Mutating a nanobody against a Brenneria PIN domain nuclease

The target is a PIN domain nuclease from Brenneria, possibly one domain of a larger protein, and the binder is a nanobody. Every structure and binding change described here is a computational prediction, not an experimental observation. Residues are numbered sequentially along each chain, without an antibody numbering scheme.

Target sequence: MMYLLDTNIFLFLAYSSEHLTEEEKNIIQDAENELYFSAASIWEVAIKYALNKPDFNINPDALRKGLFDNGFKELAVKGEHSLNLLNFPESLSKDPFNRMLIAQANYENLSLLRRIIK

Starting design: DVQLVESGGGLVQPGGSLRLSCAASGRTISTYTMGWFRQAPGKEREFVVAIYPNGRTDDAVSLEGRFTISRDNAKNTVYLQINSLRPEDTAVYYCASLYFKIGVYLSDESSFDYWGQGTLVTVSS

Computed backbone of the complex, before any changes:
Amino acid sequence: MMYLLDTNIFLFLAYSSEHLTEEEKNIIQDAENELYFSAASIWEVAIKYALNKPDFNINPDALRKGLFDNGFKELAVKGEHSLNLLNFPESLSKDPFNRMLIAQANYENLSLLRRIIK
Amino acid sequence: DVQLVESGGGLVQPGGSLRLSCAASGRTISTYTMGWFRQAPGKEREFVVAIYPNGRTDDAVSLEGRFTISRDNAKNTVYLQINSLRPEDTAVYYCASLYFKIGVYLSDESSFDYWGQGTLVTVSS
Repeated sequence: MMYLLDTNIFLFLAYSSEHLTEEEKNIIQDAENELYFSAASIWEVAIKYALNKPDFNINPDALRKGLFDNGFKELAVKGEHSLNLLNFPESLSKDPFNRMLIAQANYENLSLLRRIIK
Repeated sequence: DVQLVESGGGLVQPGGSLRLSCAASGRTISTYTMGWFRQAPGKEREFVVAIYPNGRTDDAVSLEGRFTISRDNAKNTVYLQINSLRPEDTAVYYCASLYFKIGVYLSDESSFDYWGQGTLVTVSS
């Protein structure tokens, strides 16, 4: 299977893996699965890092390098992904990064691995 | 859980070579970072070399490239090739595994989750 990981999922994997469910761990650890992260997620982390908030000190360059070292593939953001947002209701999410991940996963026929948090 | 069992240790002459094996069971190691550490008598455990899932390796600079890690995913086994053996290489060698973490130093043994029991390498009397 080919999976696009939500930003929170690979942040849990990298820094707080005890918070992953067994199902999430099984998907990520299965050598038959291809795992992707979006450049949009790196952008989200870079924005948070640049804000210099006291509770967020994750270096986006180190994160990206570690993802490549661990066999993840980067999914670039294309104009077609941006245009694919038009095929989804604007009420789907107010988080622009989450909306991009949904559009990318749909356009590229990837399974989006994420949690829905109320 | 991952269980790790090292083998291949023994008595060797200075200048010789030795290959250690680390057989893994419980889970496939293809998605793990695998590493070798060593502990000489009376010293702290020190990092030797590690291999990432993508095949990239990191080694301790002080060991001058004499230690090479490799992985055989079909056999679920990791190897340590030790060349140009010296008396100071006498130590218990440990295999260790790390389930994916970012931003950790591989030289820090606390980064690794699972450990073998070790295999003794003795270089010359």

The starting design sits against a mostly helical surface. In CDR1, R27 hydrogen-bonds to target Q29, and T31 rests against the same residue. CDR2 gathers around target D69: Y52 leans on it, R56 forms a salt bridge with it, and N54 hydrogen-bonds to the backbone there and at target F68. Binder P53 lies against target N70. In CDR3, Y99 meets target L13 and Q29, F100 meets target L13, L67, N70 and F72, and I102 covers target A14, Y15, A62, L63 and G66. Each step is compared with the current lead, initially this design.

Step 1. When T33S and N54M are modeled together, the complex with the target is destabilized. Binder T33 only grazes target N70, whereas N54 hydrogen-bonds along target F68 and D69. The variant cannot be placed reliably, so its contacts are unknown. Methionine may suit this polar edge poorly, but the two mutations cannot be separated. The starting design remains the lead.

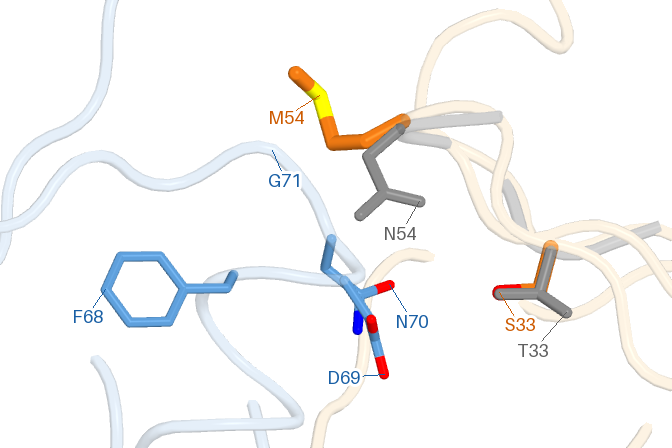
N54M and T33S laid onto the earlier pose near target F68, D69, N70 and G71, with old side chains gray, new ones orange and target residues blue. Throughout, dashed lines are the polar contacts of just the one model drawn; the discussion ignores those that don't recur across predictions.

Step 2. The predicted outcome of T31D with Y52R is a loss of binding to the target. The pair puts charges where neutral side chains rested on target Q29 and D69. Arginine might seem a natural partner for D69, but binder R56 already fills that role, and a second positive charge could crowd it. No dependable pose emerges to test the idea, and both mutations are dropped.

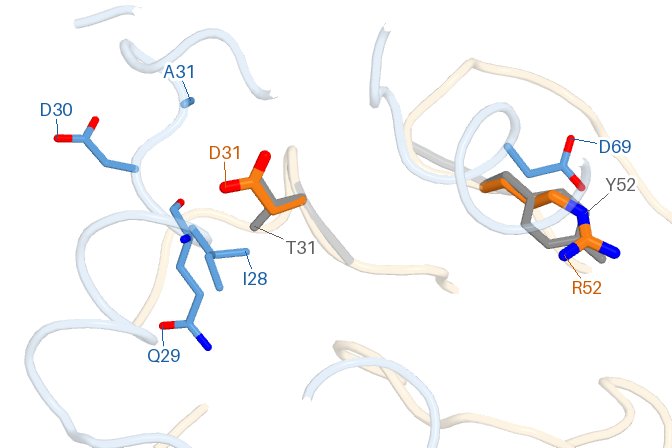
T31D and Y52R laid onto the earlier pose, with target I28, Q29, D30, A31 and D69.

Step 3. F100I is expected to improve binding. In this CDR3 position, isoleucine keeps the contacts with target L13, N70 and F72, gives up L67, reaches I28 and Q29, and hydrogen-bonds to Q29 through its backbone. CDR1 adjusts too: T31 gains a hydrogen bond to the backbone of target Q29 and touches target A31, while Y32 settles against Q29. Binder R27 loses its bond to Q29, and I102 leaves target Y15. The smaller, branched side chain seems to fit this largely hydrophobic patch in a way that lets both loops close around Q29. This variant becomes the current lead.

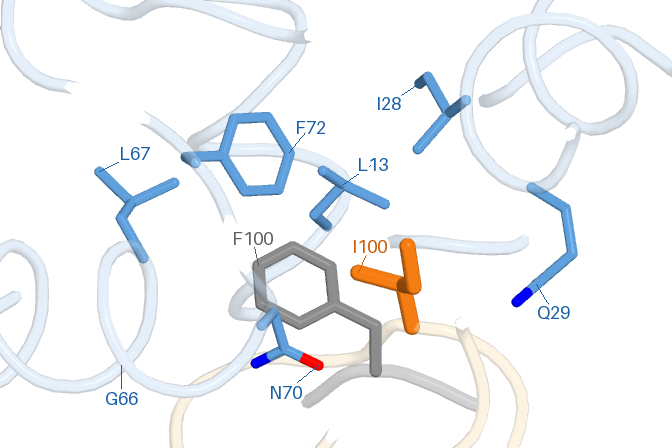
F100I among target L13, I28, Q29, G66, L67, N70 and F72.

Step 4. When N54S is modeled, the complex is essentially unaffected. Serine loses asparagine's contacts with target F68 but still lies against D69, keeping the backbone-to-backbone hydrogen bond and bonding to that residue's main chain. This suggests that F68 is dispensable as long as a small polar residue holds on to D69. The lead is unchanged.

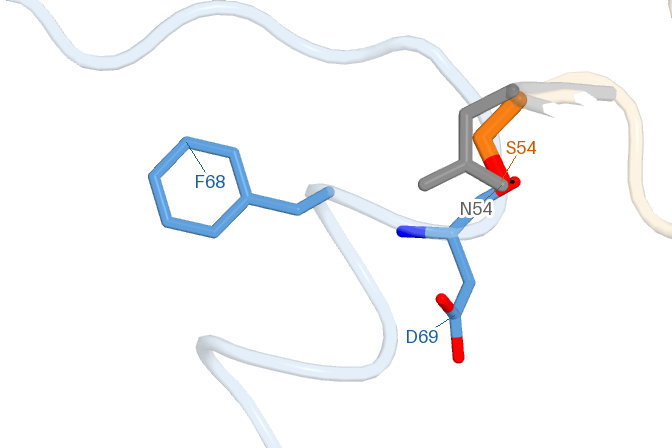
N54S beside target F68 and D69.

Step 5. The predicted outcome of T33H is a large loss of binding. The CDR1 threonine makes only glancing contact with target N70, and the histidine variant has no trustworthy pose. So slight a contact does not explain the loss, though the larger ring may be hard to accommodate among this lead's side chains. The mutation is set aside.

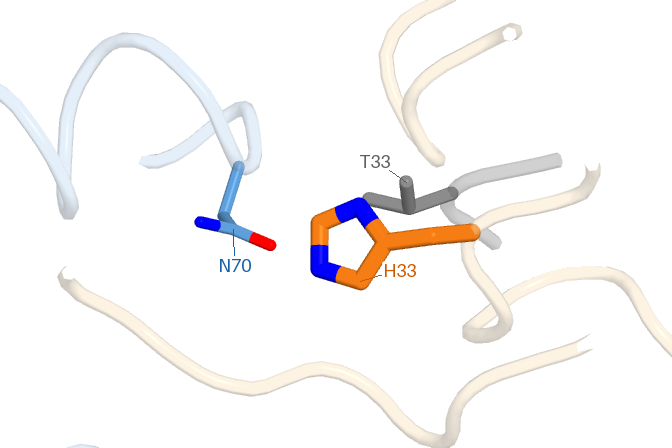
T33H near target N70.

Step 6. T28N, T31N and T33H together are expected to weaken binding sharply. Of these CDR1 threonines, T28 and T33 just brush target A31 and N70, while T31 is hydrogen-bonded to both the side chain and backbone of target Q29. The variant's placement is uncertain. T33H alone already gives a large loss, so this says little about the asparagines, and the lead stays.

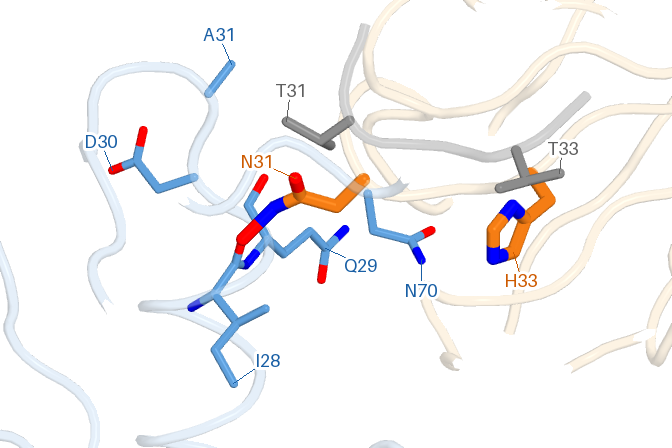
T31N and T33H with target I28, Q29, D30, A31 and N70.

Step 7. When P53Q is modeled, the complex is strongly destabilized. Binder P53 sits against target N70, and with glutamine no convincing pose is found. Proline restricts the backbone, so it may hold CDR2 in a shape that a long, flexible residue does not maintain. Proline is kept.

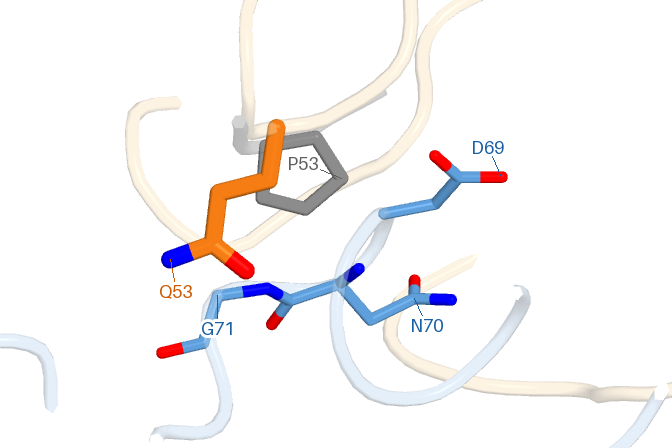
P53Q near target D69, N70 and G71.

Step 8. The predicted outcome of T31N with Y105S is a loss of binding. Asparagine at binder position 31 loses threonine's hydrogen bonds to target Q29 and only skims target D30 and A31. CDR3 loosens as well, with I100 no longer resting on target Q29 or I102 on target L13. Neither residue at binder position 105 contacts the target steadily, which points toward T31N without isolating it. The pair is not adopted.

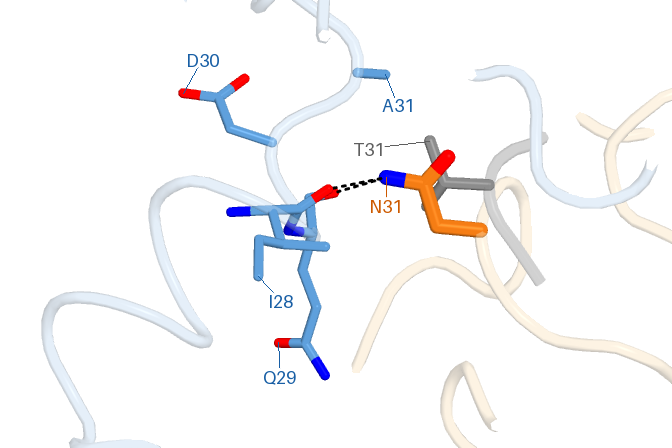
T31N with target I28, Q29, D30 and A31.

Step 9. R27L with T31Y is expected to weaken binding greatly. Binder R27 now has only a faint contact with target N26, while T31 is closely engaged with target Q29 and A31. A tyrosine ring is plausibly too large to reproduce threonine's short-range hydrogen bonds, but the pose is unreliable and leucine may contribute. The F100I design remains the lead.

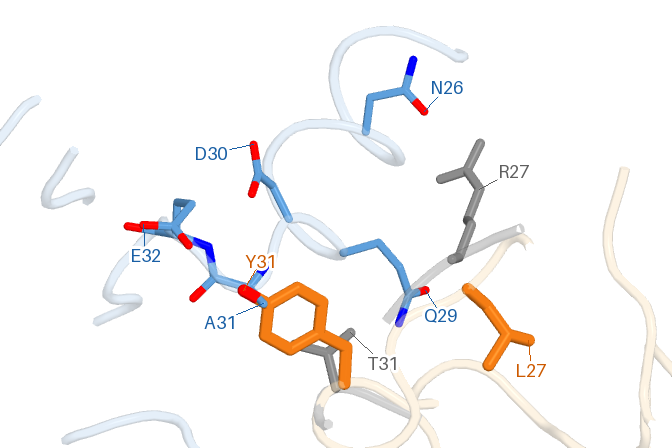
R27L and T31Y laid onto the earlier pose, with target N26, Q29, D30, A31 and E32.

Step 10. When T33H, Y99G and Y105S are modeled together, the complex is strongly stabilized. Histidine grazes target N70 as threonine did, glycine gives up most of tyrosine's contact with target Q29, and binder position 105 still has no steady partner. Binder T31 stops pressing against Q29 but keeps its hydrogen bonds, and N54 loses a hydrogen bond to target D69. These contacts do not account for the gain. Since T33H fared badly with Y99 present, removing that ring may make room for histidine or let CDR3 relax, although no single mutation can be credited. All three enter the current lead.

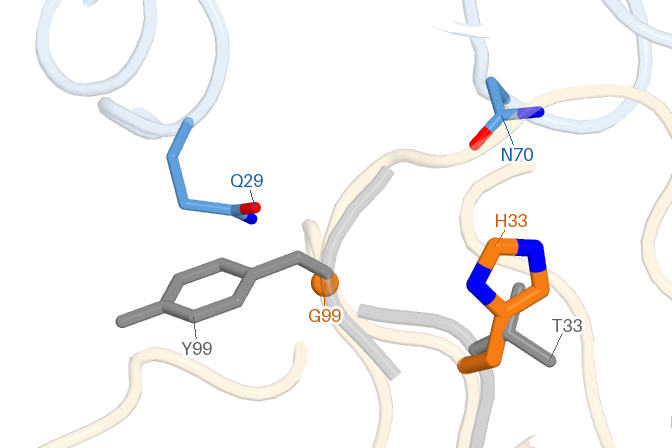
Y99G and T33H with target Q29 and N70.

Step 11. The predicted outcome of T31N on its own is a large loss of binding. In the lead, binder T31 still hydrogen-bonds to target Q29 and touches target A31; the variant cannot be positioned with confidence. Asparagine is also polar, so threonine's branched shape and the placement of its hydroxyl probably matter more than polarity alone. Threonine stays.

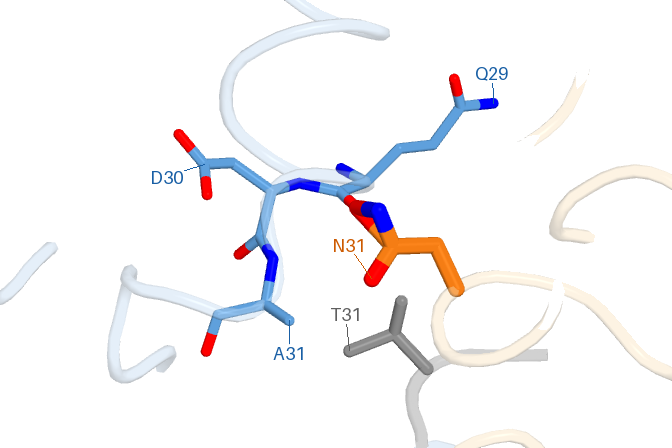
T31N beside target Q29, D30 and A31.

Step 12. T28N is expected to weaken binding markedly. Binder T28 now sits against target A31, a small nonpolar contact suited to threonine's methyl group. An amide may serve less well there or disturb CDR1, but no reliable pose is available to distinguish these possibilities. The lead is retained.

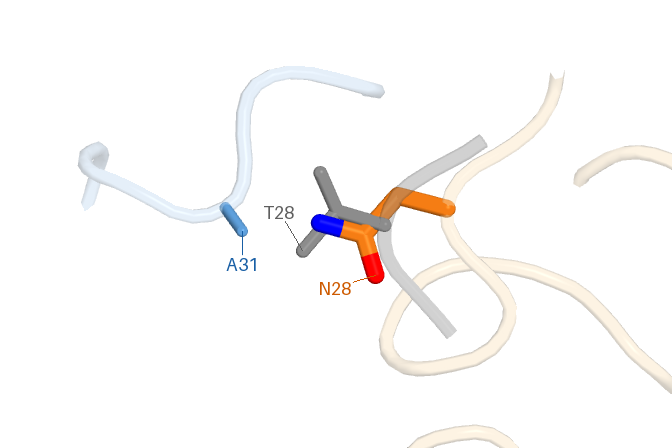
T28N beside target A31.

Step 13. When S30Y, G99K and I100N are modeled together, the complex is strongly destabilized and its arrangement is uncertain. Binder S30 and G99, which lightly touch target A31 and Q29, both become much larger. I100N puts an amide where isoleucine meets target L13, I28 and F72. Losing that hydrophobic fit is a likely cost, though added bulk could matter too. None is kept.

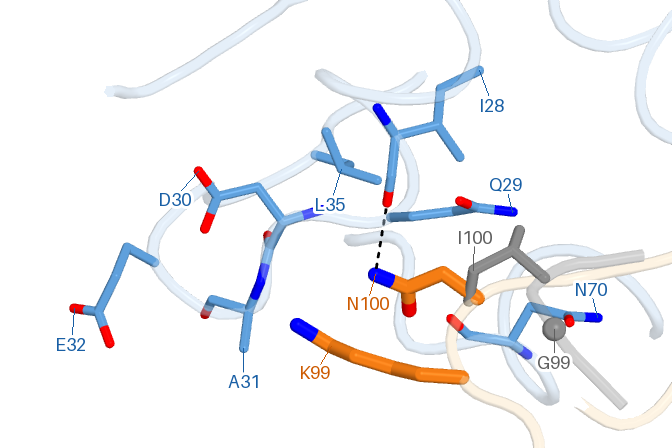
I100N and G99K with target I28, Q29, D30, A31, E32, L35 and N70.

Step 14. The predicted outcome of Y32Q is a large loss of binding. Glutamine trades the CDR1 ring's contact with target Q29 for a hydrogen bond, and binder T31 presses against Q29 again. However, both T31 and I100 lose their backbone hydrogen bonds to that residue. The ring appears to hold Q29 where both loops can reach it, which the new bond does not make up for. Tyrosine stays.

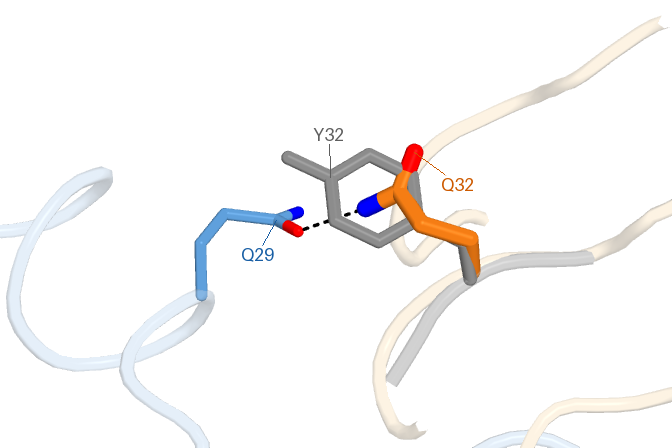
Y32Q beside target Q29.

Step 15. Y52F with N54S is expected to improve binding. In CDR2, phenylalanine leans on target D69 as tyrosine did, and serine again keeps the backbone bonding to D69 while releasing target F68. N54S was neutral in an earlier lead, so removing the tyrosine hydroxyl may be what helps, but Y52F is not tested alone and the contacts show no clear cause. Both mutations join the current lead.

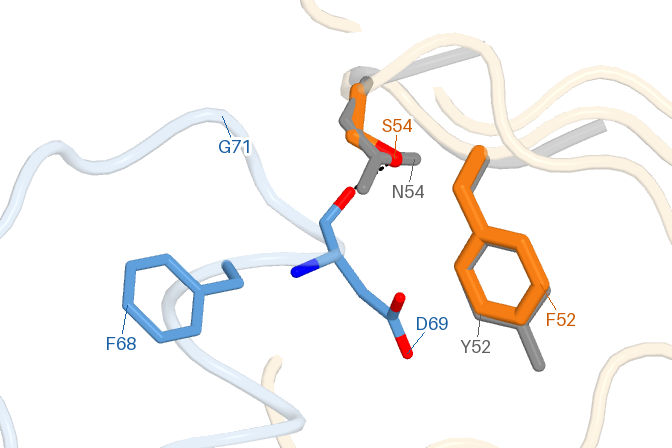
Y52F and N54S with target F68, D69 and G71.

Step 16. When P53K is modeled, the complex is destabilized. Lysine keeps the contact with target N70 and adds a hydrogen bond to its backbone, and binder H33 also engages N70. Meanwhile, binder I100 loses target F72. The added polar contacts apparently do not repay the loss of that hydrophobic contact and of proline's rigidity, in keeping with P53Q. The lead stands.

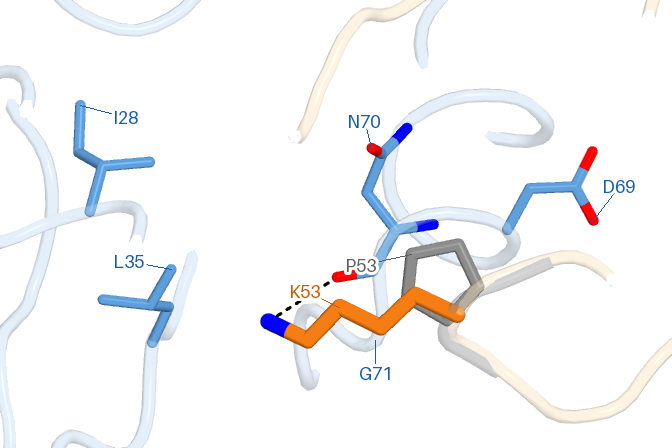
P53K with target I28, L35, D69, N70 and G71.

The best design overall comes from step 15 and carries T33H, Y52F, N54S, Y99G, F100I and Y105S. It is predicted to bind far better than the starting design, and its interface is modeled with confidence.

Final design: DVQLVESGGGLVQPGGSLRLSCAASGRTISTYHMGWFRQAPGKEREFVVAIFPSGRTDDAVSLEGRFTISRDNAKNTVYLQINSLRPEDTAVYYCASLGIKIGVSLSDESSFDYWGQGTLVTVSS

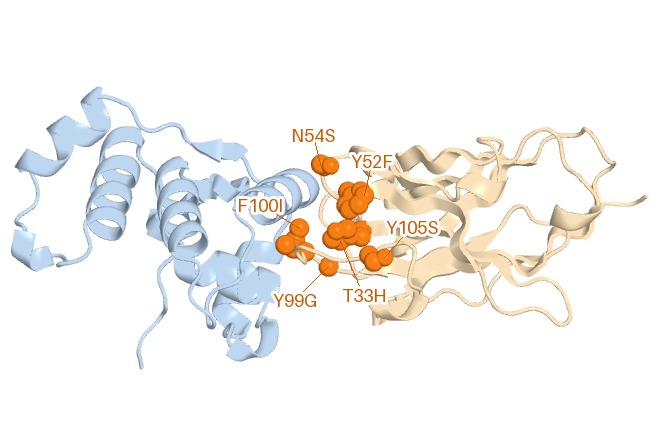
The whole final complex, with the target pale blue, the binder pale orange and side chains that differ from the start as orange spheres.

The predictions favor a binder that surrounds target Q29 with a threonine at position 31, an aromatic ring at 32 and the backbone of residue 100, while T28 rests on target A31. The hydrophobic surface favors branched aliphatic side chains, with binder I100 against target L13, I28 and F72, and I102 against target L13, A14, L63, G66 and L67. Around target D69 and N70, the preferred CDR2 has phenylalanine at 52, proline at 53, a small polar residue at 54 and the R56 salt bridge, and the backbone of binder K101 adds a hydrogen bond to N70. R56, K101 and I102 are never mutated, so their importance rests on contacts alone.

Histidine at binder position 33 is favored only in the company of G99 and S105. The predictions argue against asparagine at 28 or 31, glutamine at 32 and long polar residues at 53, and against gaining a hydrogen bond at the expense of the backbone bonds and hydrophobic contacts already in place.